# How nanobody side chains meet a DUF3293 domain

The nanobody covers a surface made mostly of loops, with a few helix and strand residues, on a DUF3293 domain-containing protein from Betaproteobacteria. This patch mixes hydrophobic, polar and charged side chains. All structures and binding effects described here come from computation, and none has been measured.

Target sequence: MRAQEVFGDLYQETSYRACLGKSYVDFRVSERSRDQSWFFGNRFVTSWAFISGENPKSIRLTERENEARSRMLLRYLKVINMKYLLGLGIPDSDNWPVESGFFVLNISSIEASRIGRKFRQNAILFFRVLKPVELVWLV

Starting nanobody: QWQLVESGGGLVQAGGSLRLSCTASGFALSTSVTGWYRQTAGNEREWVAFITEEGYIYYADSVKGRFTISRDNAKNTVYLQMNSLKPEDTAVYYCAAVNEDLRRESWGQGTPVTVSS

Backbone model:
């Protein structure tokens, strides 16, 4: 059974939260919002990808293991000088844990996919101006 | 190095028009998403309009039908034609450009626009 068939509904039934200091904005797969860049404050944001390093291949790890993976992803983003916001994947139900991740700003779909595969993720979210929020399968 | 220089701001009566220009040096606007933001005192920047590398255009609801963004690749310049100006359009207008493949972002210094009633 392909990962899309097993986990596709999970991604559809999840809110992806971008943290903006004391406020936040939530996104969902297939959401159409051509005005998303206005909430990133002083940045001209034309694209973003939500990438998590947690629970690789959708295999649940311990909190400590996932924290280590999130720190590794953050270090990698800093090394390649990518701008980001802290983020969360928040499932609609409690059948799956909340996952920490990052909204990586002004990144191409190709590079975002490469990072997701580096951290062994089944999928990432990708947005670019004038297009809906896309679920991008990496497997 | 990437640089953007805005021009064309000024004082205009409500109902009037202005044309802002944004000229790039060090890179081609045809390979970047380019757009306009505006900012009033004490507020966050507000996006106004974008034009993509392919030429697709997007406007904020507050300016649709009144403002037109365009690009002249030969002059490496993006324009914002502002018609039917209102006092609430008063702001400093900034040009910005992003190329995701090159991981580059640039902003101009801003050009002030004042619309009097």
């Amino acid at each position: 059974m392909r990962a899309q068939e097993v986990f596709g509904d999970l991604y559809q039934e999840t809110s992806y939260r971008a943290c903006l200091g004391k406020s936040y904005v939530d996104f969902r797969v297939s959401e159409r919002s051509r005005d998303q860049s206005w909430f990133f404050g002083n940045r001209f944001v034309t694209s973003w990808a939500f990438i998590s390093g947690e629970n690789p291949k959708s295999i649940r790890l311990t909190e400590r293991e996932n924290e280590a993976r999130s720190r590794m992803l953050l270090r990698y983003l800093k090394v390649i000088n990518m701008k980001y916001l802290l983020g969360l994947g928040i499932p609609d139900s409690d059948n799956w844990p909340v996952e920490s991740g990052f909204f990586v700003l002004n990144i191409s779909s190709i590079e975002a996919s490469r990072i997701g595969r580096k951290f062994r993720q089944n999928a990432i979210l990708f947005f670019r101006v004038l297009k809906p929020v896309e679920l991008v399968w990496l497997v | 190095q990437w640089q953007l220089v805005e021009s064309g701001g000024g004082l205009v009566q409500a109902g009037g028009s202005l044309r802002l220009s944004c000229t790039a040096s060090g890179f081609a606007l045809s390979t970047s998403v380019t757009g306009w933001y505006r900012q009033t005192a004490g507020n966050e920047r507000e996006w106004v309009a974008f034009i993509t590398e392919e030429g697709y255009i997007y406007y904020a609801d507050s300016v649709k039908g009144r403002f037109t963004i365009s690009r002249d690749n030969a002059k490496n310049t993006v324009y914002l034609q502002m018609n039917s100006l209102k006092p609430e359009d008063t702001a400093v207008y900034y040009c910005a450009a992003v190329n995701e493949d090159l991981r580059r972002e640039s902003w101009g210094q801003g050009t002030p626009v004042t619309v009097s009633s």

Residues are numbered sequentially along each chain, without an antibody numbering scheme. Every change is in the binder, and each variant is compared with the template, meaning the best design up to that point.

## CDR3 and the CDR2 flank

V98->Q changes a CDR3 valine whose partners cannot be assigned, because the starting design has no reliable placement on the target. The variant is predicted to bind worse, and its placement is also uncertain. A compact hydrophobic side chain may suit this position better than a longer polar one, but there are no contacts to compare.

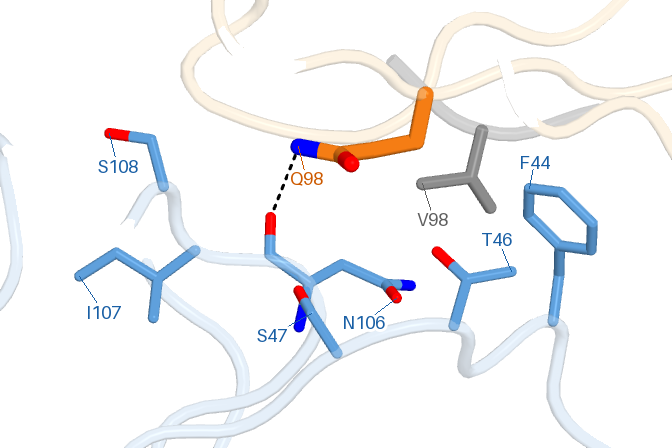
V98->Q is shown with the old side chain in gray, the new one in orange and target residues, including F44, T46 and N106, in blue. Throughout, dashed lines are the polar contacts of just the one model drawn; the discussion ignores those that don't recur across predictions.

I57->T puts a smaller, more polar residue in CDR2, again with no dependable picture of what the original touches. Predicted binding is improved, and this variant becomes the template. T57 makes no lasting contact with the target, so direct interactions do not explain the gain.

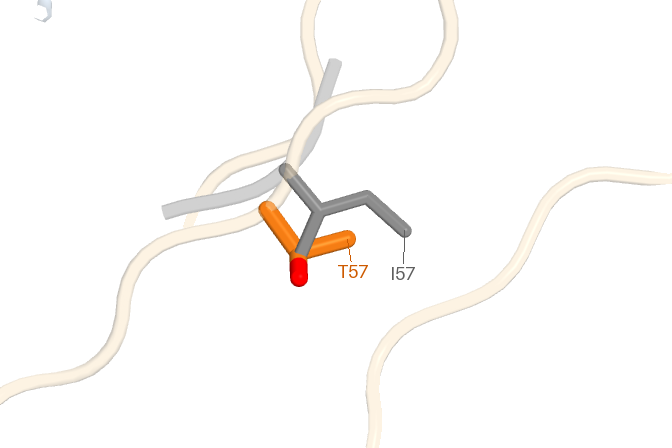
I57->T is shown with no target residue close enough to draw.

Y56->E replaces the neighboring CDR2 tyrosine, which only brushes target L130. This is predicted to weaken binding greatly, and the binder no longer has a well-defined position. So light a contact hardly accounts for the loss. The ring may help shape CDR2, or another negative charge may be unwelcome near binder E53 and E54.

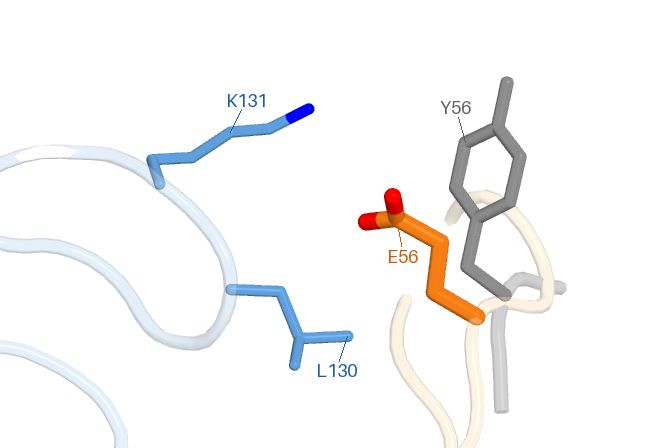
Y56->E is shown beside target L130 and K131.

At the base of CDR3, A97->D changes an alanine that lies just within reach of target F44. The change is predicted to be very harmful, leaving no reliable model of the complex. Aspartate adds both bulk and charge, and a likely cost is taking its carboxylate out of water in a tight, nonpolar setting.

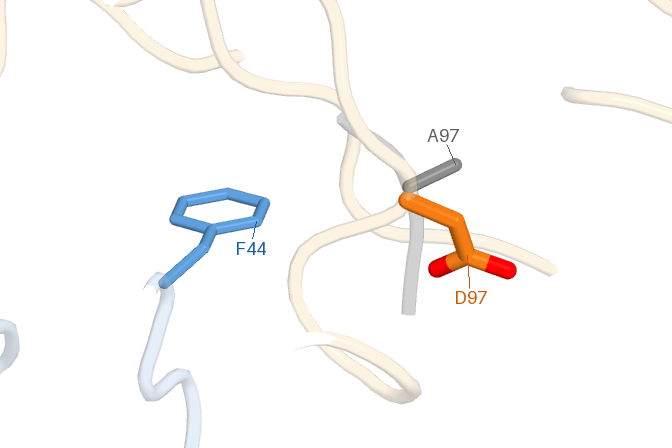
A97->D is shown near target F44, with the variant laid onto the earlier design's pose.

E100->P changes a CDR3 glutamate that hydrogen bonds to target T46 and S47, rests against S47, N106, I107 and S108, and forms a salt bridge with R128. The variant is predicted to bind better, so P100 joins T57 in the template.

Proline keeps only the packing against target N106 and I107. Elsewhere, binder E54 picks up a salt bridge to target R128, binder Y37 trades target F39 for N42, and binder F50 and Y58 lose contact with target W38. Proline restricts the backbone and may hold CDR3 in a useful shape. The lost polar bonds may also be worth less than they appear, since forming them means giving up bonds to water.

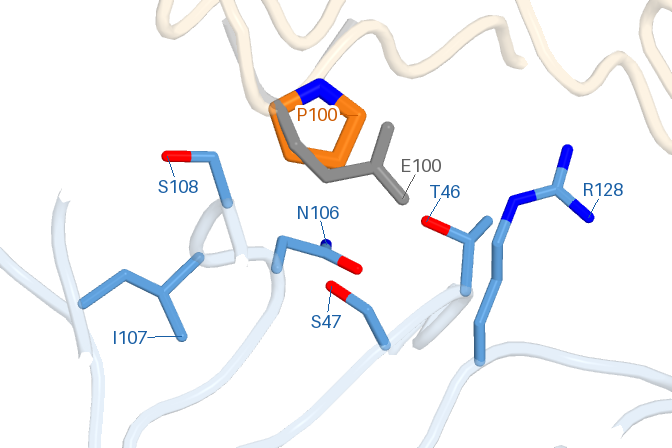
E100->P is shown among target T46, S47, N106, I107, S108 and R128.

## CDR1 and the charged contacts

T34->Q lengthens a CDR1 residue that grazes target F44. Predicted binding is sharply reduced, and the variant cannot be placed with confidence. Threonine is short and branched near the backbone, which suits a strand, while glutamine may be too long for the space beside the target's ring.

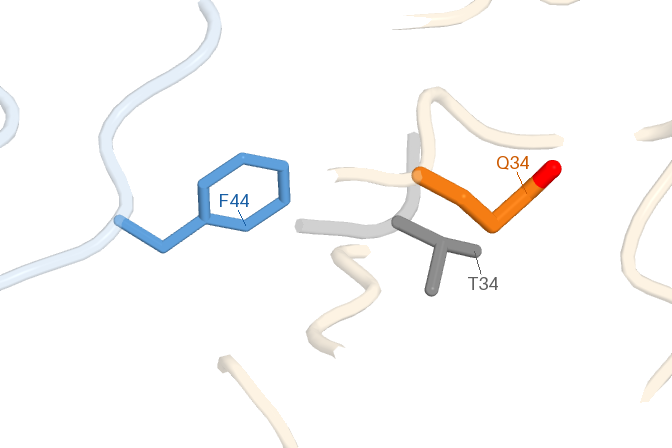
T34->Q is shown next to target F44.

R103->N changes a CDR3 arginine that hydrogen bonds to the backbone of target I80, lies against target M82 and E111, and pairs with the charge of E111. This is predicted to diminish binding severely. No dependable binding arrangement remains, probably because asparagine has neither the reach nor the positive charge to take over those roles.

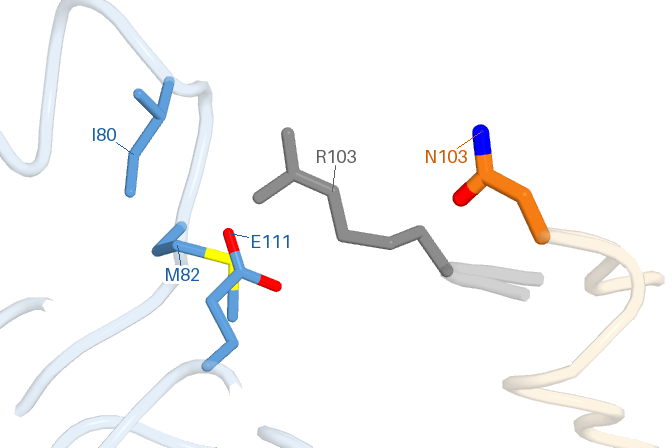
R103->N is shown with target I80, M82 and E111, with the variant overlaid on the earlier design's pose.

In CDR2, E54->S replaces the glutamate that now forms a salt bridge with target R128. The variant is predicted to bind worse. Serine finds no steady partner, and binder Y37 also loses its contact with target N42. The missing charge pair is the simplest explanation.

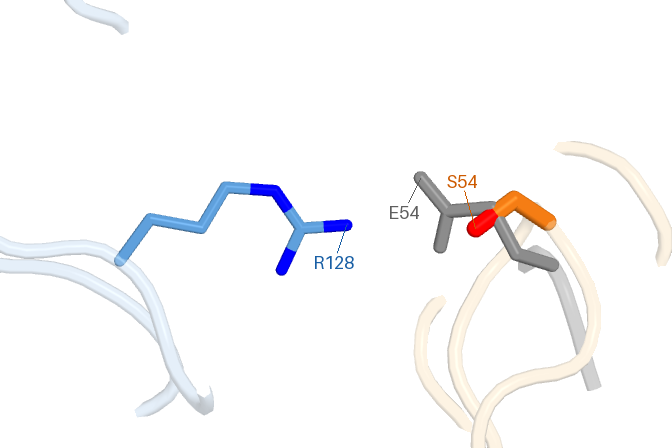
E54->S is shown beside target R128.

S32->F puts an aromatic ring in place of a CDR1 serine that has no consistent target contact. It is predicted to boost binding and is carried forward with T57 and P100. The phenylalanine has no consistent contact either, so the interface offers no explanation, though an effect on the shape of CDR1 is possible.

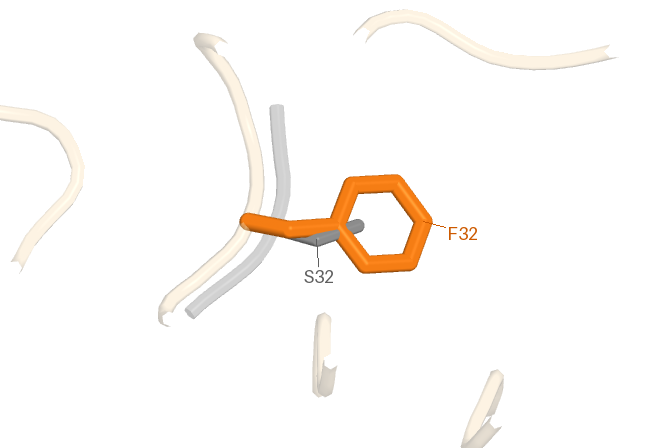
S32->F is shown without target residues, as none lies near enough.

P100->S changes the CDR3 proline resting on target N106 and I107. Predicted binding is greatly reduced. Yet serine keeps both contacts and adds hydrogen bonds to target S47 and the backbone of N106, while binder R45 gains contact with target N42. Both glutamate and serine therefore make hydrogen bonds here and still rank below proline, which suggests that backbone restraint matters more at this position.

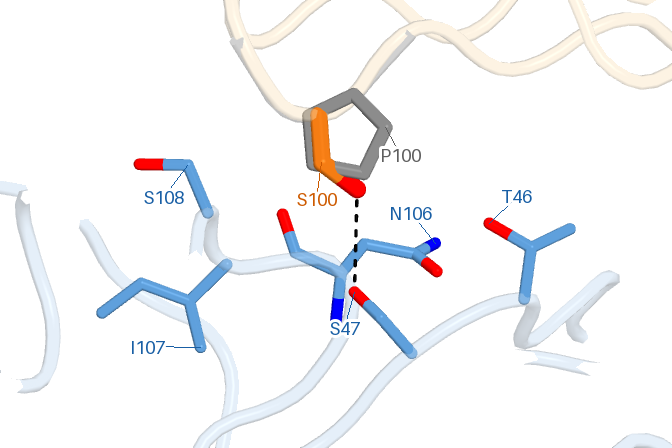
P100->S is shown with target T46, S47, N106, I107 and S108.

E54->Y exchanges the CDR2 glutamate paired with target R128 for a large, neutral aromatic residue. The change is predicted to be harmful. Tyrosine can stack against arginine in principle, but here it holds no stable target contact. Together with the serine result, this points to the negative charge as the useful feature.

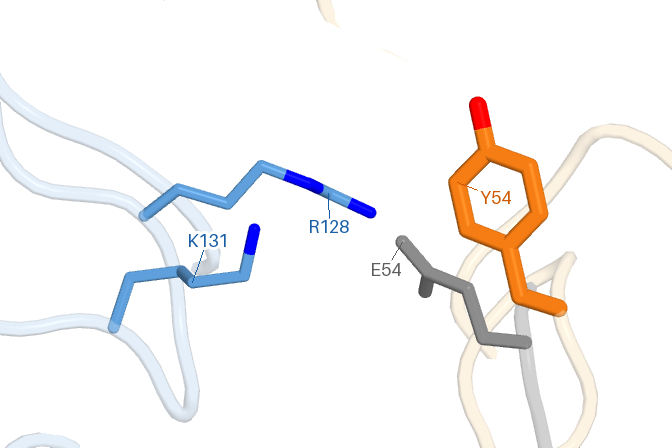
E54->Y is shown near target R128 and K131.

## Around target F44, E111 and R128

A97->K places a long, positive side chain where the CDR3 alanine lightly touches target F44. The variant is predicted to bind far worse and has no trustworthy orientation on the target. Since aspartate fares similarly, the problem is probably added size or burial of a charge of either sign.

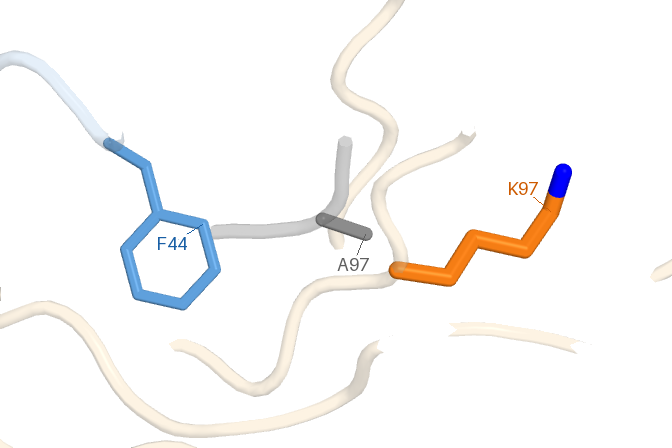
A97->K is shown beside target F44.

R103->N is now made in the template carrying F32, where the arginine still bonds to the backbone of target I80, leans on M82 and forms a salt bridge with E111. Once more it is predicted to weaken binding greatly, and the complex becomes uncertain. Seeing this in both backgrounds supports the idea that the arginine is an anchor.

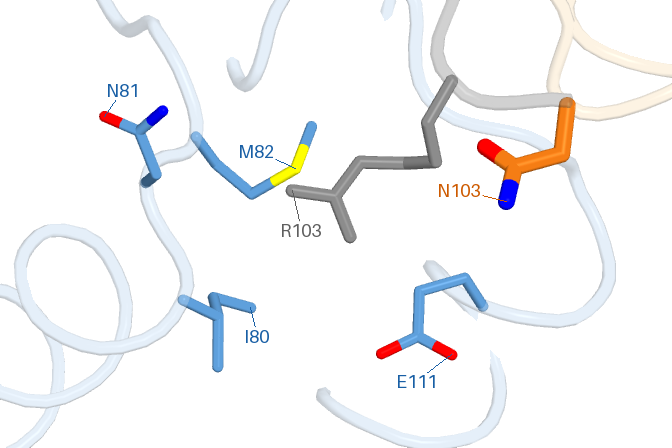
R103->N is shown with target I80, N81, M82 and E111.

E53->W replaces the other CDR2 glutamate that forms a salt bridge with target R128. Predicted binding is severely reduced, with no clear placement for the binder. The loss is larger than for either change at binder position 54. E53 may be the more important partner, but this variant cannot separate the lost charge from the bulk of tryptophan.

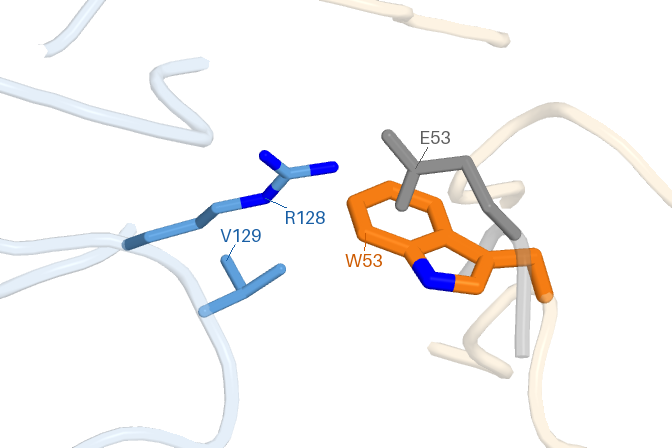
E53->W is shown next to target R128 and V129.

A96->L enlarges a CDR3 alanine that sits directly against target F44. This is predicted to be very harmful, and the variant does not settle into a reliable position. Leucine is chemically a good partner for phenylalanine, so size is the likely problem: alanine may already fill the available space.

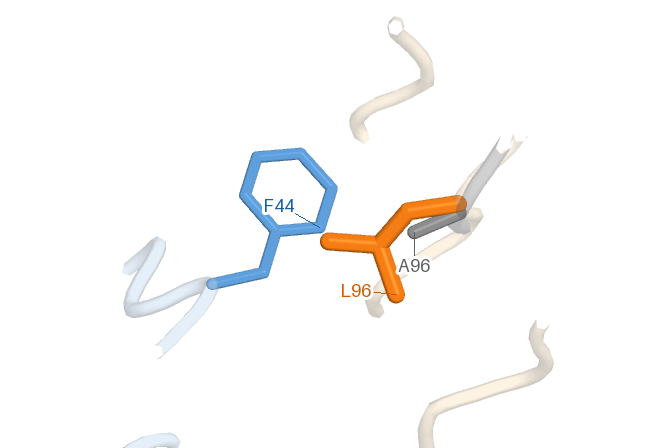
A96->L is shown by target F44, with the variant superimposed on the earlier design's pose.

## The strands beside target L130 and F44

Y58->A trims a CDR2 tyrosine that hydrogen bonds to the backbone of target R34 and contacts target R34, W38 and L130. The change is predicted to strengthen binding and enters the template. Alanine retains only a glancing contact with L130, so the contacts do not explain the gain. Perhaps removing the ring lets the rest of the binding face sit more comfortably.

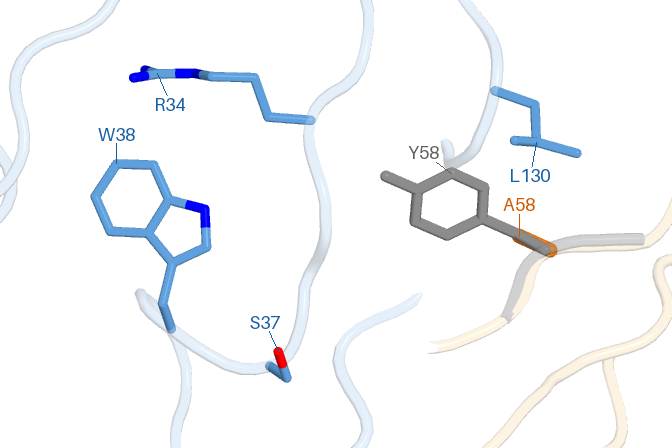
Y58->A is shown with target R34, S37, W38 and L130.

T34->Y introduces a ring at the CDR1 threonine that skims target F44. This variant is predicted to bind worse. Despite its size, tyrosine makes only the same marginal contact. Glutamine is also disfavored here, so a short side chain probably fits best.

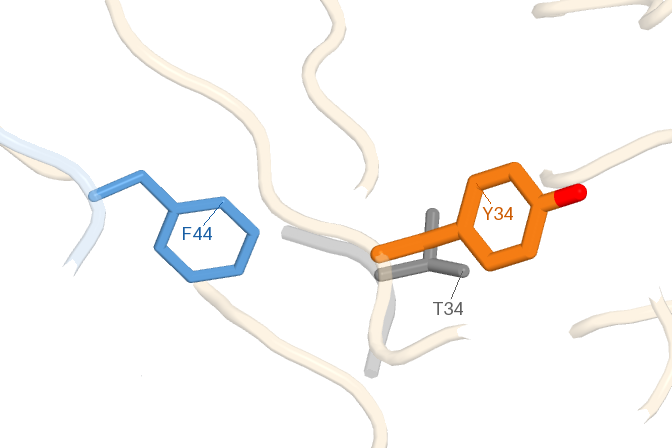
T34->Y is shown near target F44.

## The assembled interface

The best design overall carries S32->F + I57->T + Y58->A + E100->P. It is predicted to bind far better than the start, and its interface is modelled with confidence.

Final sequence: QWQLVESGGGLVQAGGSLRLSCTASGFALSTFVTGWYRQTAGNEREWVAFITEEGYTAYADSVKGRFTISRDNAKNTVYLQMNSLKPEDTAVYYCAAVNPDLRRESWGQGTPVTVSS

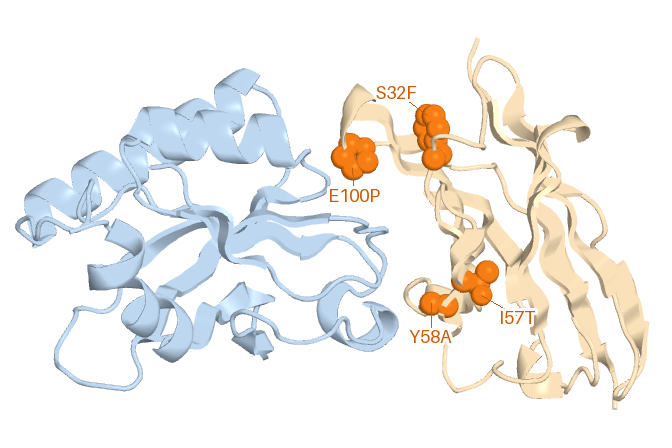
The whole final complex is shown with the target in pale blue, the binder in pale orange and the side chains that differ from the start as orange spheres.

## What this target wants from a binder

The predictions favor a close hydrophobic fit around target F44, supplied by binder V33, Y37, F50, A96, V98 and W107. The framework takes a real share of the interface: besides these contacts from Y37 and W107, binder Y37 hydrogen bonds to the backbone of target R43, and binder W47 lies against target D35 and S37. Binder positions 34, 96 and 97 are best left small, since every enlargement tried there is predicted to be harmful. At position 98, valine is preferred to glutamine.

Around that center, the predictions favor complementary charges: binder E53 and E54 facing target R128, and the long, positive R103 reaching target E111 and the backbone of I80. Binder D61 sits near the like charge of target D35, but no variant tests whether that matters.

Proline is favored at binder position 100, against target N106 and I107. Binder F32, Y56, T57 and A58 are also preferred to the alternatives tried, although they make little or no direct contact. The things to avoid, on these predictions, are crowding target F44 or placing charge beside it, removing the salt bridges of binder E53, E54 or R103, and trading the CDR3 proline for extra hydrogen bonds.